Reshaping a nanobody against a VOC family protein

The surface this nanobody covers on its target, a VOC family protein from Nocardioides, is made mostly of strands bearing aromatic and charged side chains, together with a helix glutamate and a loop carrying a proline and a histidine. All structures and binding changes described here are computed predictions, not observations.

Target sequence: MTGREGLPRLGHVIVPSADLDELAAFYVDGLGLDLRFRDGERYAAVTDGTVTLGLAAAGEQPVAGQVVVSVEVAGLDALLAAWAADGFEVGSPVDGPHERRAVVRDPSGNPVVVYEKRT

Starting nanobody: EVQLLESGGGEVQPGGSLRLSCAASGSTVSRYDMSWYRQAPGKQREWVSTIFRSGDILYAESVKGRFTISRDNAKNTLYLQMSSLRAEDTAVYYCAREPTPDDDYFFWYPYWGQGTLVTVKP

Here is the predicted structure of the unmutated complex.
């Protein structure tokens, strides 16, 4: 299978968890998705082989209590500047070792993590 | 099972120094990108520094020149030497093993330790 070369690209959908064991059991045992990996009580990734849900405990939620779509982009700072100029709610960017990311709100108010991988 | 155990936190005066340690088991620190993160009360967890498996090192701008990341492969341990500490450095500090980017098309969520508290007194 060849991967997609272009951007933008959907990433994990982050799903907030109150009880990670119960939530993971719902998706894995109840719905039959596959557990990709699990980090203790903090995070579990479940997948159908194409799309991944990140089941996130409180400390790992980009926005507390909300489902968050993730999108990989190029030129993150330019996009954030343009959205801020157009009056969208734009979170401050944060850096990581492999990526730079921000939380934004779409026109319906849904939270979205937009991120750019480092080269 | 990967386990990361941080230690070395405590209270320190402004301008002081601390050395944090992260003992790893179930994973070899030299084979992964290894990081420190921190989380101050009421704030998002923020990246502090990474030592890449290549040996390259990267620091967040807020700590450049004050913090030094290192590892001891024989002891399977990651370190963070902190100096010139300021009140804004008060946080719980977390050791993290970064994911391998090639294993997951989208994965920026590291494996975390439990944290060690650093308090810089006023």
């Amino acid at each position: 299978m060849t991967g997609r070369e272009g951007l933008p690209r959907l990433g994990h959908v982050i799903v907030p968890s109150a009880d990670l064991d119960e939530l993971a059991a719902f998706y894995v045992d109840g719905l039959g998705l596959d557990l990709r990996f699990r980090d203790g009580e903090r995070y579990a990734a479940v997948t159908d082989g194409t799309v991944t849900l990140g089941l996130a405990a409180a400390g790992e939620q980009p926005v507390a209590g909300q489902v968050v779509v993730s999108v990989e982009v190029a030129g993150l700072d330019a996009l954030l500047a343009a959205w801020a100029a157009d009056g969208f709610e734009v979170g401050s960017p944060v850096d990581g070792p492999h990526e730079r990311r921000a939380v934004v709100r779409d026109p319906s108010g849904n939270p979205v993590v937009v991120y750019e991988k480092r080269t | 099972e990967v386990q990361l155990l941080e230690s070395g936190g405590g209270e320190v005066q402004p301008g002081g120094s601390l050395r944090l340690s992260c003992a790893a088991s179930g994973s070899t620190v030299s084979r992964y990108d290894m990081s420190w993160y921190r989380q101050a009360p009421g704030k998002q967890r923020e990246w502090v520094s990474t030592i890449f498996r290549s040996g390259d090192i990267l620091y967040a701008e807020s700590v450049k020149g004050r913090f030094t990341i290192s590892r001891d492969n024989a002891k399977n341990t990651l370190y963070l030497q902190m100096s010139s500490l300021r009140a804004e450095d008060t946080a719980v500090y977390y050791c993290a093993r970064e994911p391998t980017p090639d294993d997951d098309y989208f994965f920026w969520y590291p494996y975390w330790g439990q944290g060690t508290l650093v308090t810089v007194k006023p």

Numbering is sequential along each chain, without an antibody scheme. Initially, binder residues D33, W47, T50, F52 and E98 gather around the target's D95–H98 loop, while CDR3 reaches across the strands. Each variant is made from, and compared with, the best design so far, called the parent sequence.

Q: Binder L58 in CDR2 grazes target P97 and R118, while Y105 in CDR3 has no stable contact. How does L58Y/Y105V affect binding strength?

A: Predicted binding strength decreases, so the parent sequence stays. The variant cannot be placed reliably on the target, leaving the cause unclear.

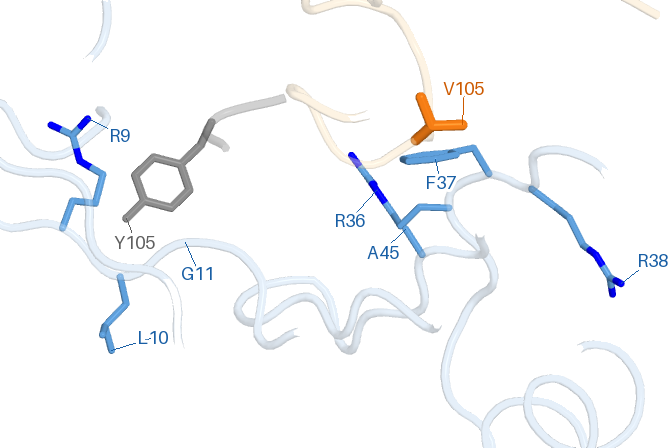
Y105V is overlaid on the parent's pose near target R36, F37 and R38, with the old side chain gray, the new one orange and target residues blue. These views use one predicted model apiece and draw its polar contacts as dashes; the text counts only contacts that most of the models share.

Q: Next to binder Y105, F106 makes a backbone hydrogen bond to target H12. Does Y105G/F106S favour or disfavour binding?

A: It is predicted to do neither and is not kept. Both new residues make backbone hydrogen bonds to H12, and binder W108 gains target I14. Those two aromatic side chains apparently add little in this setting.

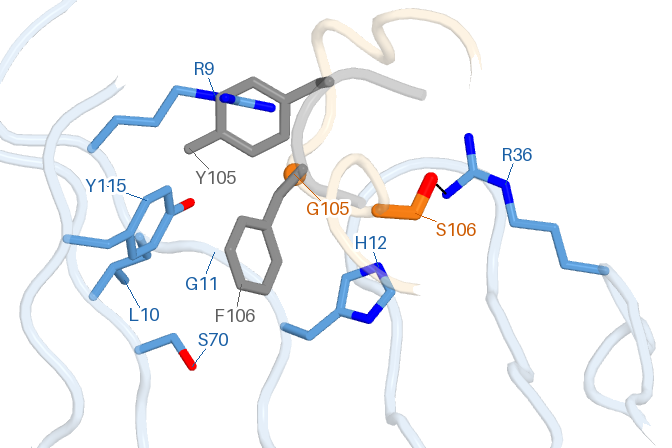
Y105G/F106S is shown with target H12, R36, S70 and Y115.

Q: Binder D33 in CDR1 rests against target H98 and hydrogen-bonds to it, whereas binder Y105 lacks a regular partner. Does D33T/Y105Q raise binding?

A: It doesn't; it lowers predicted binding and is dropped. No dependable pose emerges. Losing the aspartate–histidine bond may matter, but the two substitutions cannot be separated.

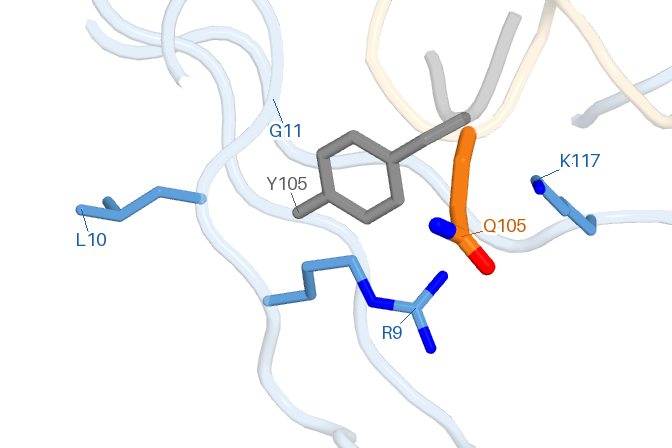
Y105Q is shown with target R9, L10, G11 and K117.

Q: Binder D33 holds target H98, and D104 in CDR3 brushes target H12. What is the impact of D33Q/D104N?

A: Computed binding strength decreases sharply, and the parent sequence stands. The pose is uncertain. Both substitutions remove a negative charge, which might be costly on a surface with several basic residues.

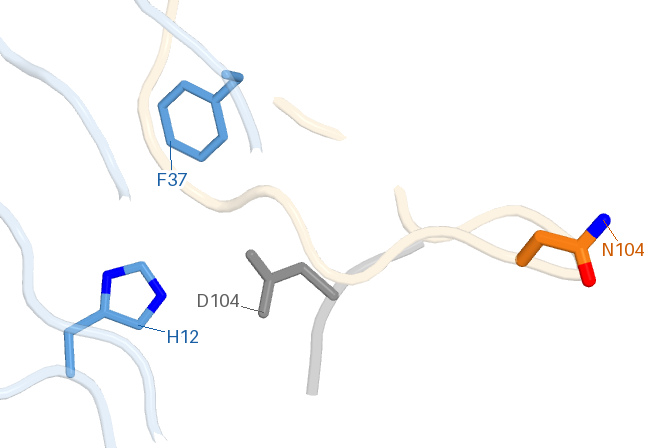
D104N is overlaid on the parent's pose beside target H12 and F37.

Q: Binder F106 meets target H12 through a backbone bond, and F107 only skims that histidine. Is F106Y/F107P favourable or unfavourable?

A: It favours predicted binding and becomes the parent sequence. Y106 pairs backbone to backbone with H12, lies against target E99, R101, V113 and Y115, and hydrogen-bonds to R101. P107 sits on target I14 and Y43. Binder P101 gains target H98, and W108 trades target R101 for H98 and K117, while binder D33 stops resting on H98. Plausibly the hydroxyl anchors the tyrosine ring while proline stiffens the loop, although the gain belongs to the pair.

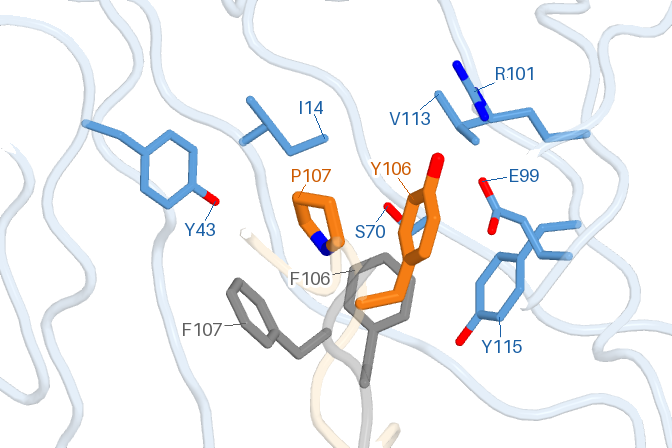
F106Y/F107P is shown with target I14, Y43, E99, R101, V113 and Y115.

Q: Binder Y105 now leans on target H12. Binder Y109 contacts target F37, D39, Y43 and E60, hydrogen-bonding to D39. Does Y105F/Y109P strengthen binding?

A: It doesn't; modelled binding falls steeply, and the variant is discarded. It has no trustworthy pose. Proline cannot supply tyrosine's aromatic ring or hydroxyl and may distort the loop, though Y105F could contribute too.

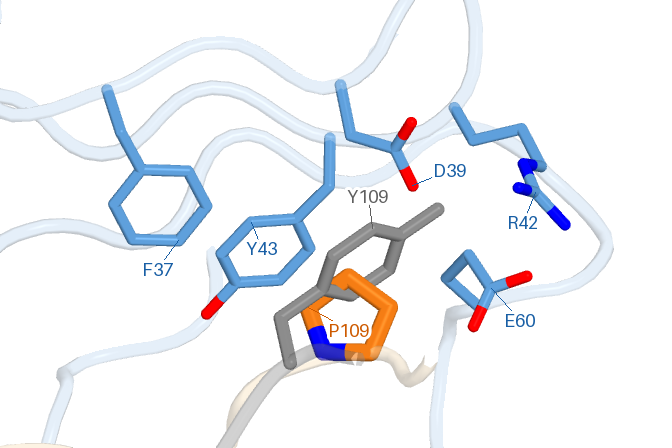
Y109P is shown with target F37, D39, R42, Y43 and E60.

Q: Binder F52 in CDR2 lightly touches target P97 and H98, and P99 in CDR3 grazes H98. What does F52A/P99L do to binding strength?

A: Predicted strength decreases, so neither substitution is kept. A52 has no lasting contact, while L99 reaches target F37. New salt bridges join binder D103 to target R36 and binder D104 to target R9 and K117. However, binder E98 and P101 lose their packing against H98, and binder L58 leaves target R118. The new charge pairs seem not to repay a looser hold on the target loop.

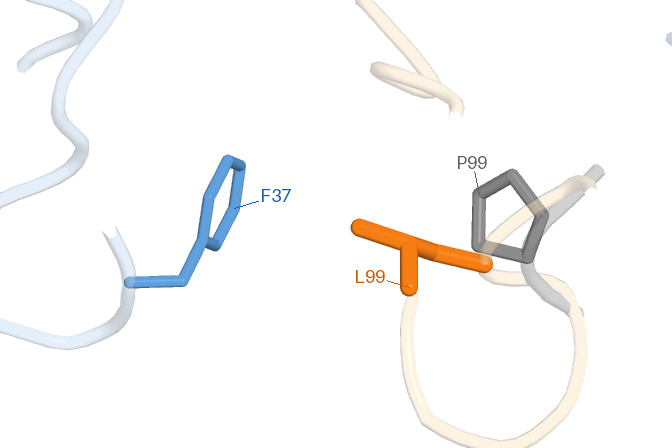
P99L is shown with target F37.

Q: Binder Y109 spans target F37, D39, Y43 and E60. Does Y109K help or hinder binding?

A: It greatly hinders computed binding and is rejected. K109 keeps Y43 and E60, forming a salt bridge with E60 and a hydrogen bond to its backbone. It loses F37 and D39, and binder P101 loses target H98. A complementary charge apparently cannot replace tyrosine's broad fit and its bond to D39.

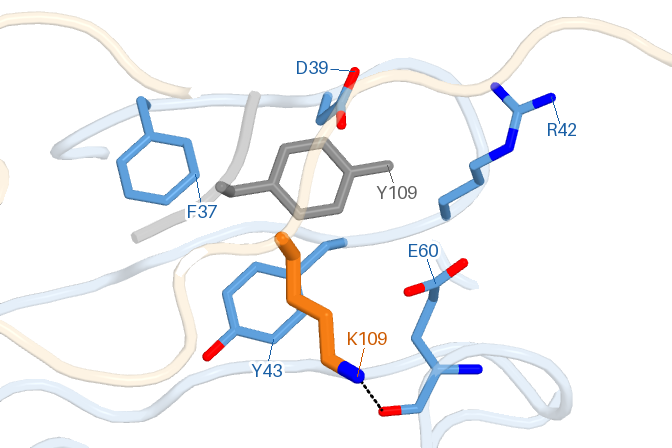
Y109K is shown with target F37, D39, Y43 and E60.

Q: Binder F52 skims target P97 and H98, while binder Y105 rests on target H12. Does F52Y/Y105G raise binding?

A: It does in the prediction, and this becomes the parent sequence. Y52 hydrogen-bonds to the backbone of P97, and G105 just brushes target H12 and Y115. Binder E98 gains a hydrogen bond to H98, D104 settles against H12, and Y106 adds a backbone bond to target S70. The added hydroxyl may secure the target loop while glycine lets CDR3 settle, but neither effect is isolated.

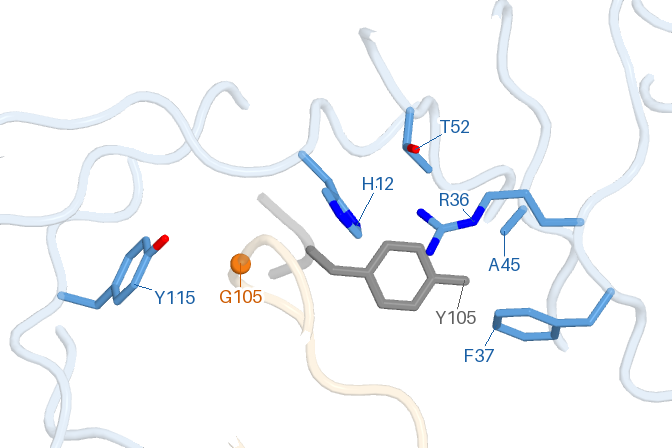
Y105G is shown with target H12, R36, F37 and Y115.

Q: Binder E98 lies against target P97 and H98, hydrogen-bonding to the latter, and binder P107 covers target H12 and I14. How does E98D/P107L change binding strength?

A: Predicted strength decreases greatly, and the parent sequence stays. With no reliable pose, a shorter acid and a loop freed from proline's constraint are both possible causes.

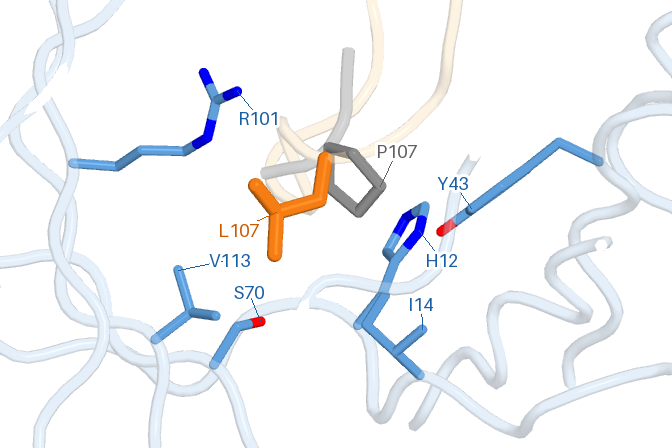
P107L is shown with target H12, I14 and Y43.

Q: Binder E98 grips the target loop. Binder Y106 contacts target I14, E99, R101, V113 and Y115, with backbone bonds to H12, S70 and Y115. Does E98K/Y106L favour or disfavour binding?

A: It strongly disfavours modelled binding and is set aside. Its placement is uncertain, but reversing a charge and removing a well-surrounded ring probably disturbs two anchors at once.

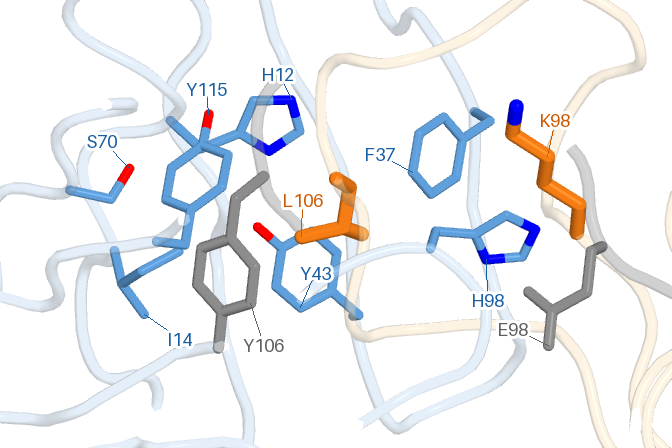
E98K/Y106L is shown with target H12, I14, S70, H98 and Y115.

Q: Binder I57 in CDR2 has no persistent contact with the target. Does I57L increase binding?

A: It doesn't; predicted binding is about flat, and I57 is retained. Leucine also stays out of contact, as might be expected of a conservative exchange away from the interface.

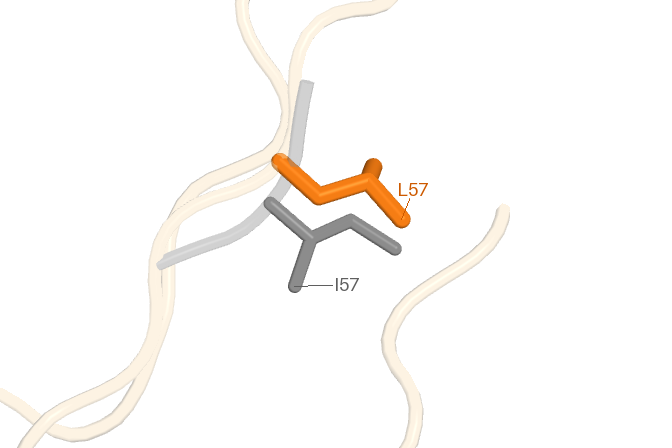
I57L is shown with no target residue near enough to draw.

Q: Binder T100 in CDR3 has no regular partner on the target. What impact does T100N have?

A: Computed binding strength increases, and N100 enters the parent sequence. It makes no stable target contact either, so the contacts do not explain the gain.

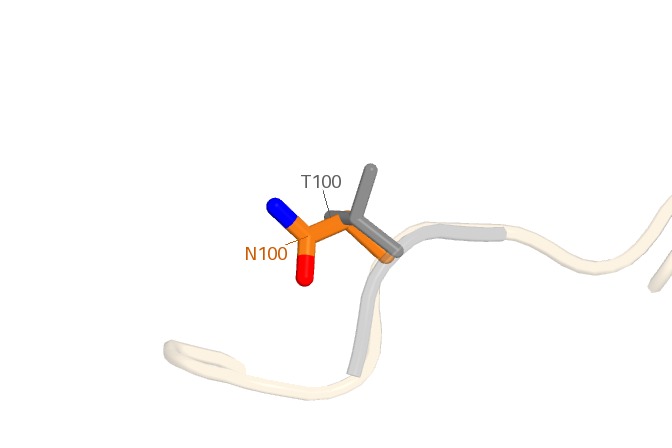
T100N is shown with no target residue within drawing range.

Q: Binder E98 touches target P97 and hydrogen-bonds to H98. Is E98D alone favourable or unfavourable?

A: It disfavours predicted binding and is not adopted. D98 only grazes both residues and loses the hydrogen bond, while binder Y106 loses its backbone bond to target S70. Since the charge is unchanged, glutamate's extra methylene probably supplies the necessary reach.

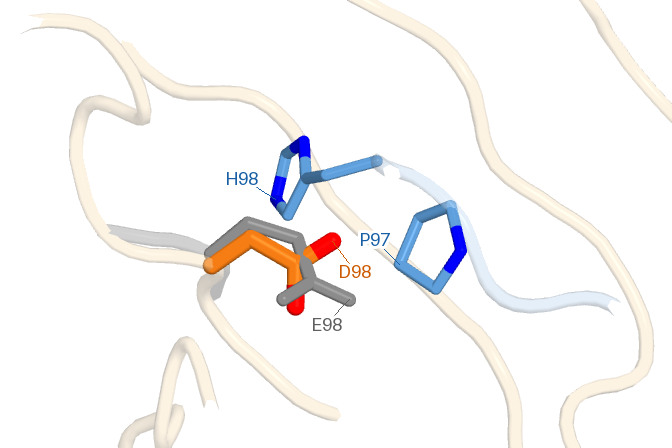
E98D is shown with target P97 and H98.

Q: Binder Y109 hydrogen-bonds to target D39 amid F37, Y43 and E60. Does Y109F raise binding?

A: It doesn't; it lowers predicted binding severely, so tyrosine stays. F109 retains Y43 and E60 but loses F37 and D39, and binder framework residue Y37 loses target P97. Only a hydroxyl is removed, suggesting that the bond to D39 matters and helps position the ring.

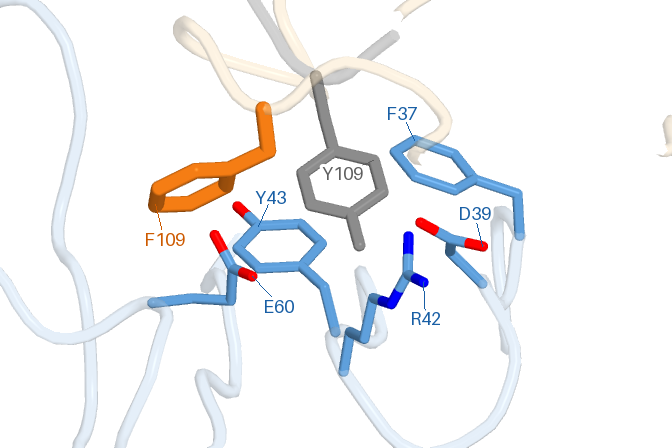
Y109F is shown with target F37, D39, Y43 and E60.

The best design overall carries F52Y/T100N/Y105G/F106Y/F107P. It is predicted to bind far better than the starting nanobody, with a confidently modelled interface.

Final sequence: EVQLLESGGGEVQPGGSLRLSCAASGSTVSRYDMSWYRQAPGKQREWVSTIYRSGDILYAESVKGRFTISRDNAKNTLYLQMSSLRAEDTAVYYCAREPNPDDDGYPWYPYWGQGTLVTVKP

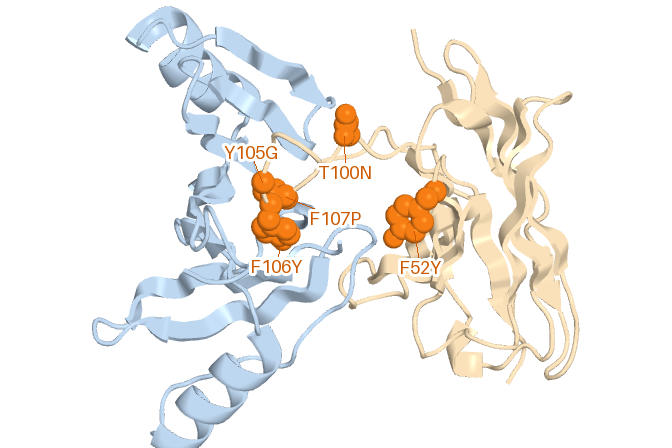
The whole final complex is shown with the target pale blue, the binder pale orange and side chains that differ from the start as orange spheres.

Against this target, the predictions favour a CDR3 that combines backbone hydrogen bonds with rings laid across the strands. Binder Y106 and P107, introduced together, cover target H12, I14 and their neighbours, with binder W108 against target H98, E99, Y115 and K117. Binder position 109 calls for tyrosine, whose hydroxyl can reach target D39.

At the target's P97–H98 loop, they favour a full-length glutamate at binder position 98, supported by Y37, W47, T50 and P101. Tyrosine at binder position 52 is favoured in combination with glycine at 105, and asparagine at 100 helps for no visible reason.

The predictions argue against shortening binder E98 or replacing Y109 with phenylalanine or lysine. Paired substitutions also suggest caution about changing binder D33 or putting leucine at 106 or 107. Avoid trading established packing and hydrogen bonds for new salt bridges, since both variants that do so are predicted to bind more weakly.